Biochemist: The target is the DRBM domain of mouse CDKN2A-interacting protein: NHGELLNAAIEALKATLDVFFVPLKELADLPQNKSSQESIVCELRCKSVYLGTGCGKSKENAKAVASREALKLFLK

The starting binder is an antibody Fv: VH: QVQLQQPGAELVKPGASVKLSCKASGYTFIVQNMHWVKQRPGRGLEWIGRIFPYYGDIAYNEKFKSKATLQVDKPSSTAYMQLSSLTSEDSAVYYCARLVGHFMRLFDYWGQGTTLTVSS VL: QAVVTQESALTTSPGETVTLTCRSSTGAVTTSNYANWVQEKPDHLFTGLIGGTSNRGPGVPARFSGSLIGDKAALTITGGQTEDEAIYFCALSYNDPWVFGGGTKLTVL

Modelled complex:
């Protein structure tokens, strides 16, 4: 689970993971439509450092994708 | 690793059009805005516009509305900017740059630029 | 259209702290302008340092910090190094367009 691994890495740094959600159309500056059809974007940050972005049909899916992207920063 | 790859140079004649490319890799291309910036010596940087690849929606700097056309090809993760009716004023280095984050809004990665020379 | 103004040049020395500023012709710079700082080194090597006023890109040294000071956005380099010699551009969002400043040439002697 990428989310659990990321949380563990952030806790090892004695830091807090900042999690933000925005509807995909808001990111594109387009009018909102029915939320059941709109993808959600998750943006992750730690100590004012950008970590990753993910998109999915739910907050949980978007966060999972964003967490996978963020983990690449720690696996180098 | 995030990369934005641009050809190094283009030489074109006045009156022609050119299509500049920016191939993205290392991230989810379709959910990040791609921006284009013009640099001329002594004139700093000018923002041309942006395109959001998922929906294809575009915003242009008014100055460039009749000069530039932004496009993307989602399968190849490539952004394009076409410049029309070229004159010597269009000779410049053109960059693509990724803007990340709705809340952060950071121009984090830039292409190395394409030097466009418009000459007879 | 808005004009974004920066110092044309600044000189500092290794180990010193220097602050670059970014002024908007339309009024005070706020967090709604999402101030960015971008470093240009030879040959056209651009690196994003700061976005959204104060947020660093991954891998950007901690000596670079962004803030609002009075009516301006500011980039502070704490303990500058010789490799920090570069041109620094600020960019402000006016909810499309983005407007870049003229750049500050930082010399480190």
């Amino acid at each position: 689970n990428h989310g659990e691994l990321l949380n563990a890495a952030i806790e090892a740094l004695k830091a807090t993971l900042d999690v933000f959600f925005v509807p995909l159309k808001e990111l594109a500056d387009l009018p909102q439509n029915k939320s059941s059809q709109e993808s959600i974007v998750c943006e992750l940050r730690c100590k004012s450092v950008y970590l990753g972005t993910g998109c999915g049909k739910s907050k949980e899916n978007a966060k999972a994708v964003a967490s996978r992207e963020a983990l690449k920063l720690f696996l180098k | 690793q995030v990369q934005l790859q641009q050809p190094g140079a283009e030489l074109v004649k006045p009156g022609a059009s050119v299509k500049l490319s920016c191939k993205a890799s290392g991230y989810t291309f379709i959910v990040q805005n791609m921006h284009w910036v013009k640099q001329r010596p002594g004139r700093g940087l000018e923002w041309i516009g942006r395109i959001f690849p998922y929906y294809g929606d575009i915003a242009y700097n008014e100055k460039f509305k009749s000069k530039a056309t932004l496009q993307v090809d989602k399968p190849s993760s490539t952004a394009y900017m076409q410049l029309s009716s070229l004159t010597s004023e269009d000779s410049a280095v053109y960059y693509c740059a990724r803007l990340v984050g709705h809340f952060m809004r950071l121009f984090d990665y830039w292409g190395q630029g394409t030097t466009l020379t418009v000459s007879s | 259209q808005a004009v974004v103004t920066q110092e044309s040049a600044l000189t500092t020395s290794p180990g010193e702290t220097v602050t670059l500023t970014c002024r908007s012709s339309t009024g005070a710079v706020t967090t709604s302008n999402y101030a960015n700082w971008v470093q240009e080194k030879p040959d056209h090597l651009f690196t994003g340092l700061i976005g959204g006023t104060s947020n660093r890109g991954p891998g950007v040294p901690a000596r670079f910090s962004g803030s609002l000071i009075g009516d301006k956005a500011a980039l502070t380099i704490t303990g500058g190094q010789t490799e920090d010699e570069a041109i620094y551009f600020c960019a402000l969002s006016y909810n499309d367009p983005w407007v870049f400043g003229g750049g500050t040439k930082l010399t480190v002697l």

Where do they meet?

Structural biologist: On the target's L24 to A28 helix, the loop carrying D29 and L30, and strands that include F20, E43, R45, Y50 and C55. The VH CDRs cover most of this, while VL CDR-L2 lies near target S48 to Y50. Numbering is sequential along each chain, rather than by an antibody scheme. Every structure and binding change here is a computational prediction, not an observation.

Biochemist: Give me a call on VL D96E: keep, cut, or indifferent?

Structural biologist: Indifferent; predicted binding is flat, and the starting design stays. VL D96, in CDR-L3, sits near the similarly charged target D29. The longer glutamate makes no lasting contact, but the salt bridge between VH R50 and target D29 also disappears. Relief from repulsion may offset that loss.

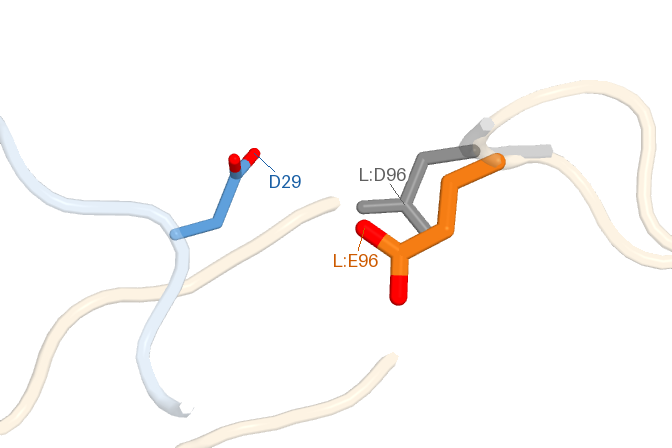
VL D96E near target D29, with the old side chain gray, the new one orange and the target blue. Only one of the repeated predictions is pictured each time, with dashes for its possible hydrogen bonds; the text counts only contacts that most of the models share.

Biochemist: True or false: with VH R50Y, the binder no longer binds as well as the best design so far.

Structural biologist: True, it is predicted to bind less well. VH R50, in CDR-H2, offers a positive charge to target D29. Tyrosine is neutral and has a rigid ring, so it probably suits that spot poorly. The mutant has no reliable placement on the target, so its contacts are unknown.

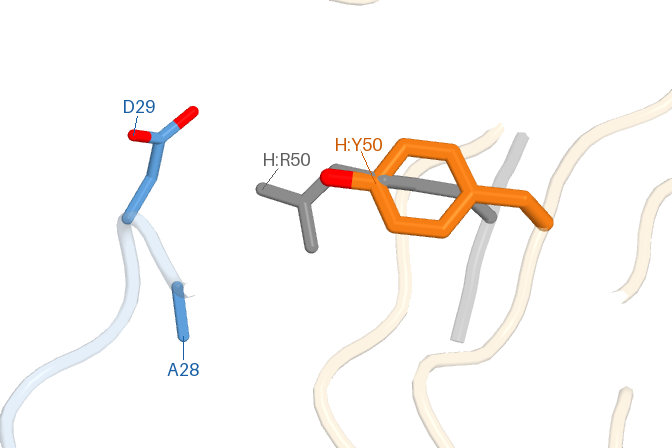
VH R50Y with target A28 and D29.

Biochemist: Compared with the best design so far, does VH Y55E improve binding?

Structural biologist: No, predicted binding declines. VH Y55, also in CDR-H2, lies across target L24, K25, A28 and L30, a largely nonpolar surface. Glutamate might seem a partner for the lysine, but it gives up the broad ring and brings a charge that is costly to bury. That is an inference, since the mutant's binding mode is uncertain.

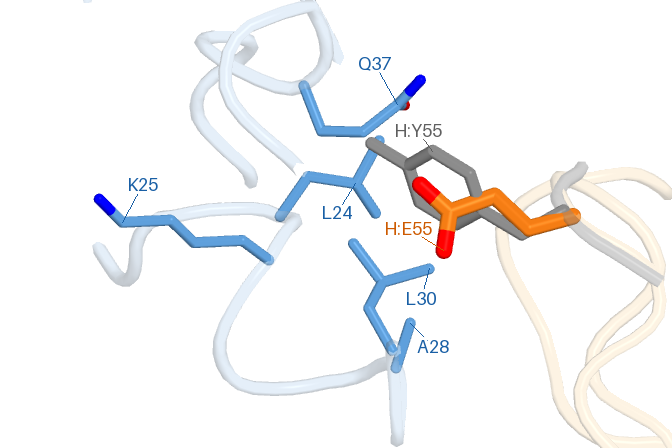
VH Y55E with target L24, K25, A28, L30 and Q37.

Biochemist: With VH Y54D, would the binder hold the target more firmly?

Structural biologist: No, far less firmly in the prediction. VH Y54 rests against target L24, and with aspartate no dependable arrangement emerges. A short, charged side chain is presumably a poor cover for leucine. Even a residue with a modest footprint can matter greatly.

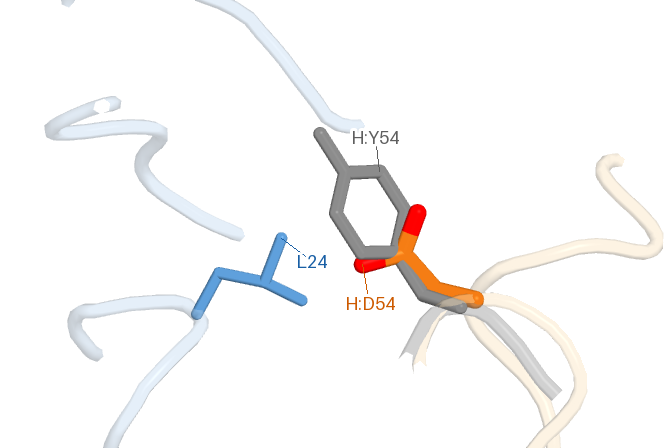
VH Y54D with target L24.

Biochemist: Predict the effect of VH F103S on complex formation.

Structural biologist: It is predicted to be strongly disfavoured. VH F103, in CDR-H3, presses against target F20 and E43 and makes a backbone hydrogen bond to E43. Serine could in principle keep that bond, but cannot replace the ring, which probably anchors the loop. Where this mutant would sit is unclear.

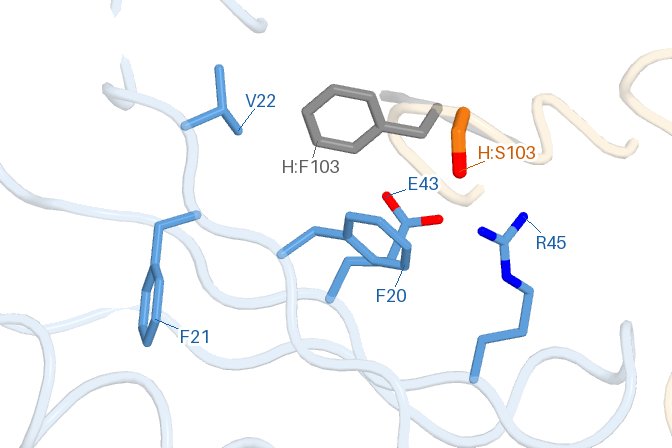
VH F103S, laid onto the earlier design's pose, with target F20, F21, V22, E43 and R45.

Biochemist: Keep, cut, or indifferent on VH H102I?

Structural biologist: Cut; predicted binding worsens. VH H102 nestles against target V22, E26 and L27, hydrogen-bonds to E26, and has a backbone hydrogen bond to E43. The mutant yields no trustworthy pose. Isoleucine is branched and wholly nonpolar, and this mixed surface may prefer a flat, polar ring.

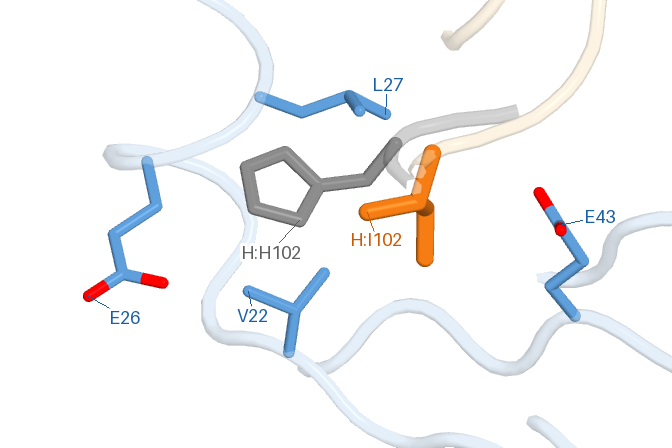
VH H102I with target V22, E26, L27 and E43.

Biochemist: True or false: VH R50I leaves binding weaker than in the best design so far.

Structural biologist: True, weaker binding is predicted. Isoleucine still touches target D29 but cannot form a salt bridge. VH Y55 also loses contact with target A28 and L30, and VH H102 loses its hydrogen bond to target E26. Together with the tyrosine result, this suggests that arginine's charge and reach help seat the binder.

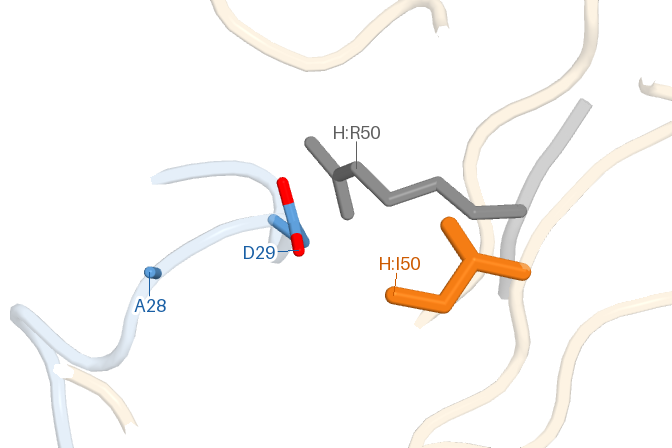
VH R50I with target A28 and D29.

Biochemist: Does the mutant with both VH Q32A and VH L106P improve on the best design so far?

Structural biologist: No, predicted binding is on a par, so neither edit is carried forward. Alanine removes the hydrogen bond from VH Q32, in CDR-H1, to target T53. At VH 106, in CDR-H3, neither leucine nor proline makes a persistent contact. The binder also adopts a different pose, so this tie cannot show that the hydrogen bond is dispensable in the original one.

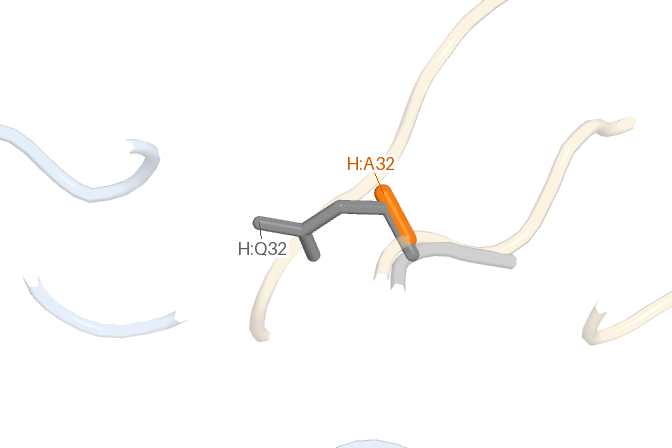
VH Q32A, with the old binder laid onto the new pose and no target residue close enough to draw.

Biochemist: Would VH F52R give a firmer hold?

Structural biologist: No, the predicted hold is about as firm as before, and phenylalanine stays. VH F52, in CDR-H2, covers target L24, L27 and A28. Arginine gives up L24 but still lies against the other two and hydrogen-bonds to the L27 backbone. Elsewhere, VH Q32 settles against target T53, while VH H102 lets go of target E26. The gains and losses seem to cancel.

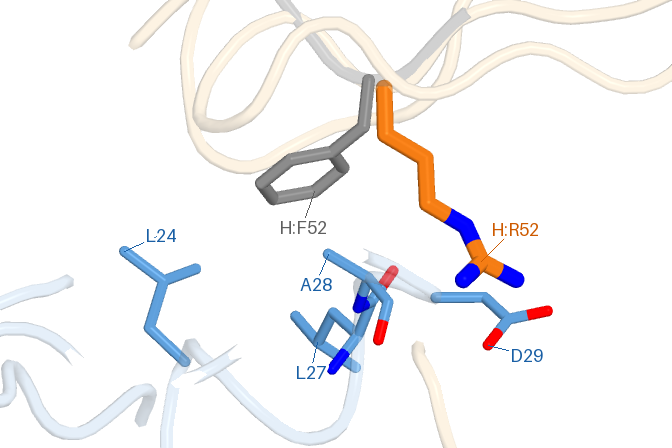
VH F52R with target L24, L27, A28 and D29.

Biochemist: What do you predict for complex formation with VH G101V?

Structural biologist: It is predicted to be strongly disfavoured. VH G101, in CDR-H3, only grazes target E43, and the valine mutant has no convincing docked position. Glycine takes up little room and allows backbone angles that valine resists, so the edit may crowd or reshape the loop carrying VH H102 and F103.

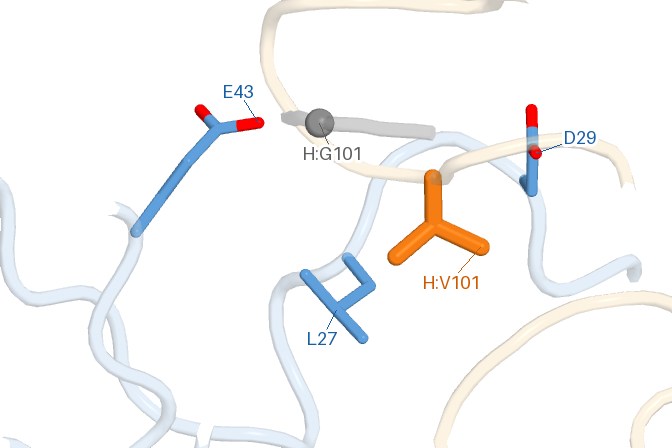
VH G101V with target L27, D29 and E43.

Biochemist: Your call on VH F107L: keep, cut, or indifferent?

Structural biologist: Keep; predicted binding improves, making this the best design so far. Neither phenylalanine nor leucine at this position near the end of CDR-H3 makes a sustained contact with the target, so the contacts don't explain the gain. The smaller side chain may let the loop settle differently.

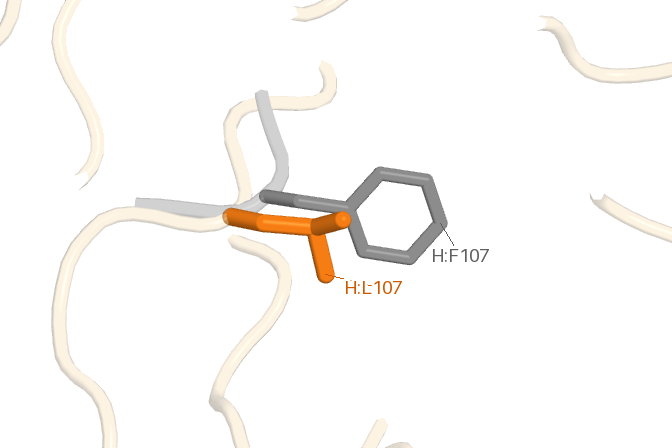
VH F107L, with no target residue close enough to draw.

Biochemist: True or false: adding VL R56S weakens binding relative to that design.

Structural biologist: False; it is predicted to bind about as well, and arginine stays. VL R56 pairs backbone to backbone with target S48 and Y50, and serine preserves that pairing. Its contact with target V49 goes, as does VH M104's packing against target E43, at little apparent cost. The main chain seems to do the work here.

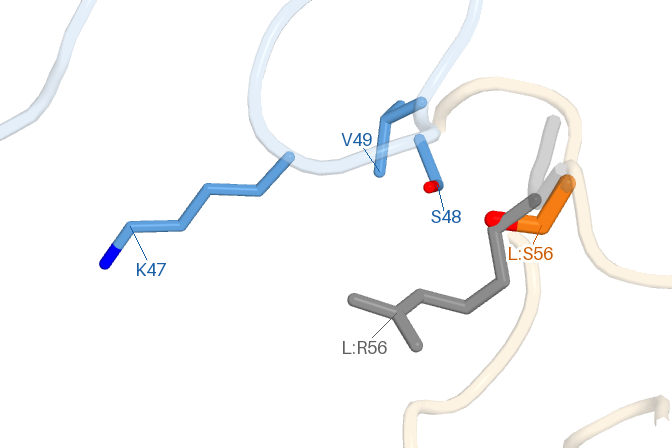
VL R56S with target K47, S48 and V49.

Biochemist: Do VH Y55I and VL N55L together improve on the best design so far?

Structural biologist: No, predicted binding declines sharply, and no credible pose remains. Isoleucine is nonpolar but lacks the breadth of VH Y55 over target L24, K25, A28 and L30. Leucine cannot make the side-chain hydrogen bond that an asparagine at VL 55 can offer target R45. Either edit, or both, could be responsible.

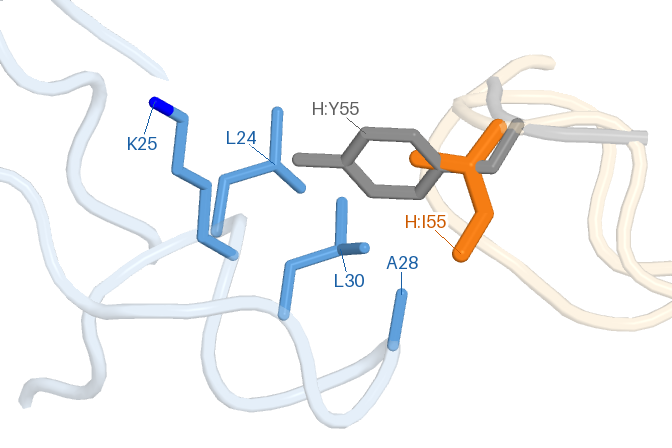
VH Y55I, laid onto the earlier design's pose, with target L24, K25, A28 and L30.

Biochemist: Would the binder hold on more firmly with VH D57N?

Structural biologist: Yes, more firmly in the prediction, and this becomes the best design so far. VH D57, in CDR-H2, touches target A28 and L30 in the starting design but has no stable contact once VH F107L is in place. Asparagine hydrogen-bonds to the A28 backbone and leans on L30. Its amide can donate to a backbone carbonyl, which a charged aspartate cannot, and being neutral probably helps beside the leucine.

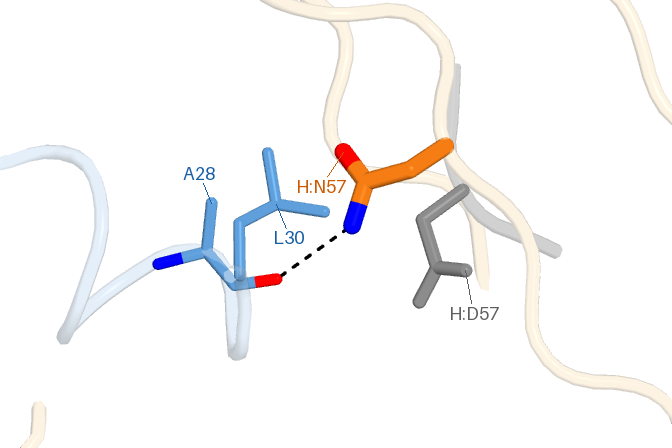
VH D57N with target A28 and L30.

Biochemist: Predict how VH V31I with VL G57A affects complex formation.

Structural biologist: It is predicted to be favoured, and both edits join the best design so far. VH V31, in CDR-H1, contacts target L24 and C55, whereas isoleucine contacts only C55. At VL 57, in CDR-L2, glycine and alanine alike just brush target V49. The contacts offer no clear explanation, and neither edit can be credited alone.

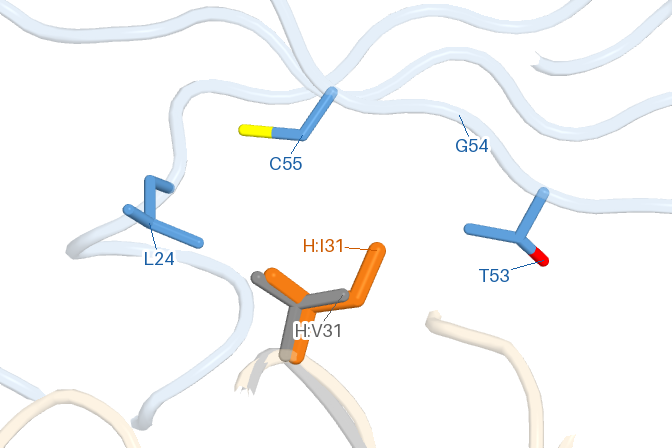
VH V31I with target L24, T53, G54 and C55.

Biochemist: Keep, cut, or indifferent on VH G101D?

Structural biologist: Cut; predicted binding worsens. The glycine only skims target L27 and E43. Aspartate gains a salt bridge to target R45 and lies against E43, R45 and Y50, but puts its negative charge beside that of E43. Meanwhile VH F103 loses contact with target F21 and E43, including its backbone hydrogen bond. As with valine, a side chain here seems to disturb the loop, and the new salt bridge does not make up for it.

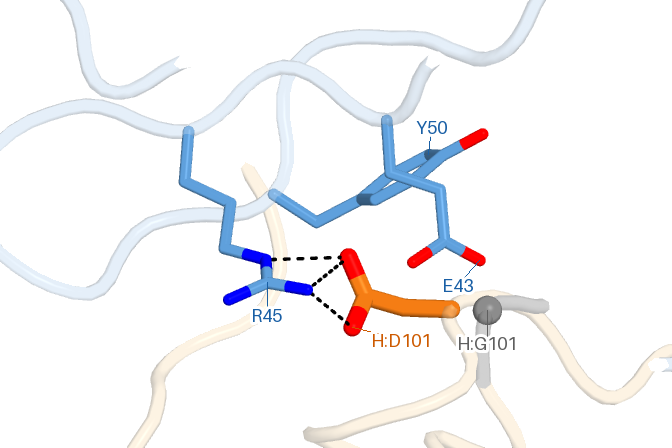
VH G101D with target E43, R45 and Y50.

Biochemist: True or false: with VH I31T and VH N57G, the binder falls short of the best design so far.

Structural biologist: True, it is predicted to bind far less well. Threonine keeps target C55 and reaches L24, though it is more polar than isoleucine. Glycine loses the hydrogen bond to the target A28 backbone and scarcely meets L30. VH N33 gains a hydrogen bond to the target L27 backbone, while VH Q32 loses its bond to target T53. Removing the asparagine plausibly contributes, but the edits' effects can't be separated.

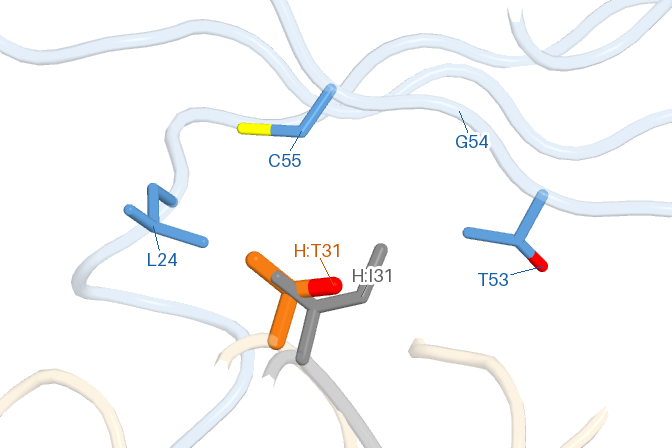
VH I31T with target L24, T53, G54 and C55.

Biochemist: Which design comes out best overall?

Structural biologist: The one carrying VH V31I, D57N and F107L with VL G57A. It is predicted to bind far better than the start, with a confidently modelled interface: VH: QVQLQQPGAELVKPGASVKLSCKASGYTFIIQNMHWVKQRPGRGLEWIGRIFPYYGNIAYNEKFKSKATLQVDKPSSTAYMQLSSLTSEDSAVYYCARLVGHFMRLLDYWGQGTTLTVSS VL: QAVVTQESALTTSPGETVTLTCRSSTGAVTTSNYANWVQEKPDHLFTGLIGGTSNRAPGVPARFSGSLIGDKAALTITGGQTEDEAIYFCALSYNDPWVFGGGTKLTVL

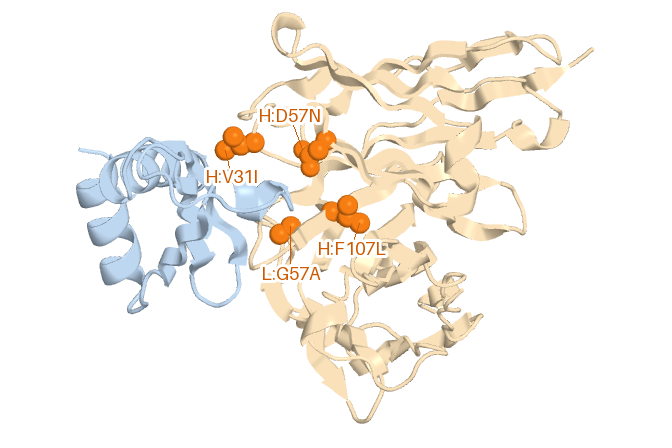
The final complex, with the target pale blue, the binder pale orange and side chains that differ from the start as orange spheres.

Biochemist: So what does this target want from a binder?

Structural biologist: The predictions favour aromatic cover for the target's L24 to L30 stretch from VH Y54 and Y55, with either phenylalanine or arginine at VH 52. They favour arginine at VH 50 opposite target D29, and asparagine at VH 57 to bond with the target A28 backbone.

In CDR-H3, they favour glycine at VH 101, histidine at 102 and phenylalanine at 103, the rings lying over target F20 to V22 and L27, while the backbone of VH 102 to 104 bonds to target E43. Leucine is preferred to phenylalanine at VH 107, for reasons the contacts don't reveal. VL 56 appears to need mainly its backbone, paired with target S48 and Y50. VH I31 and VL A57 are supported only as a pair.

They argue against acids in place of VH Y54 or Y55, a small polar residue at VH 103, isoleucine at VH 102, and bulky neutral residues at VH 50. They also argue against filling the space at VH 101, even when that brings a salt bridge.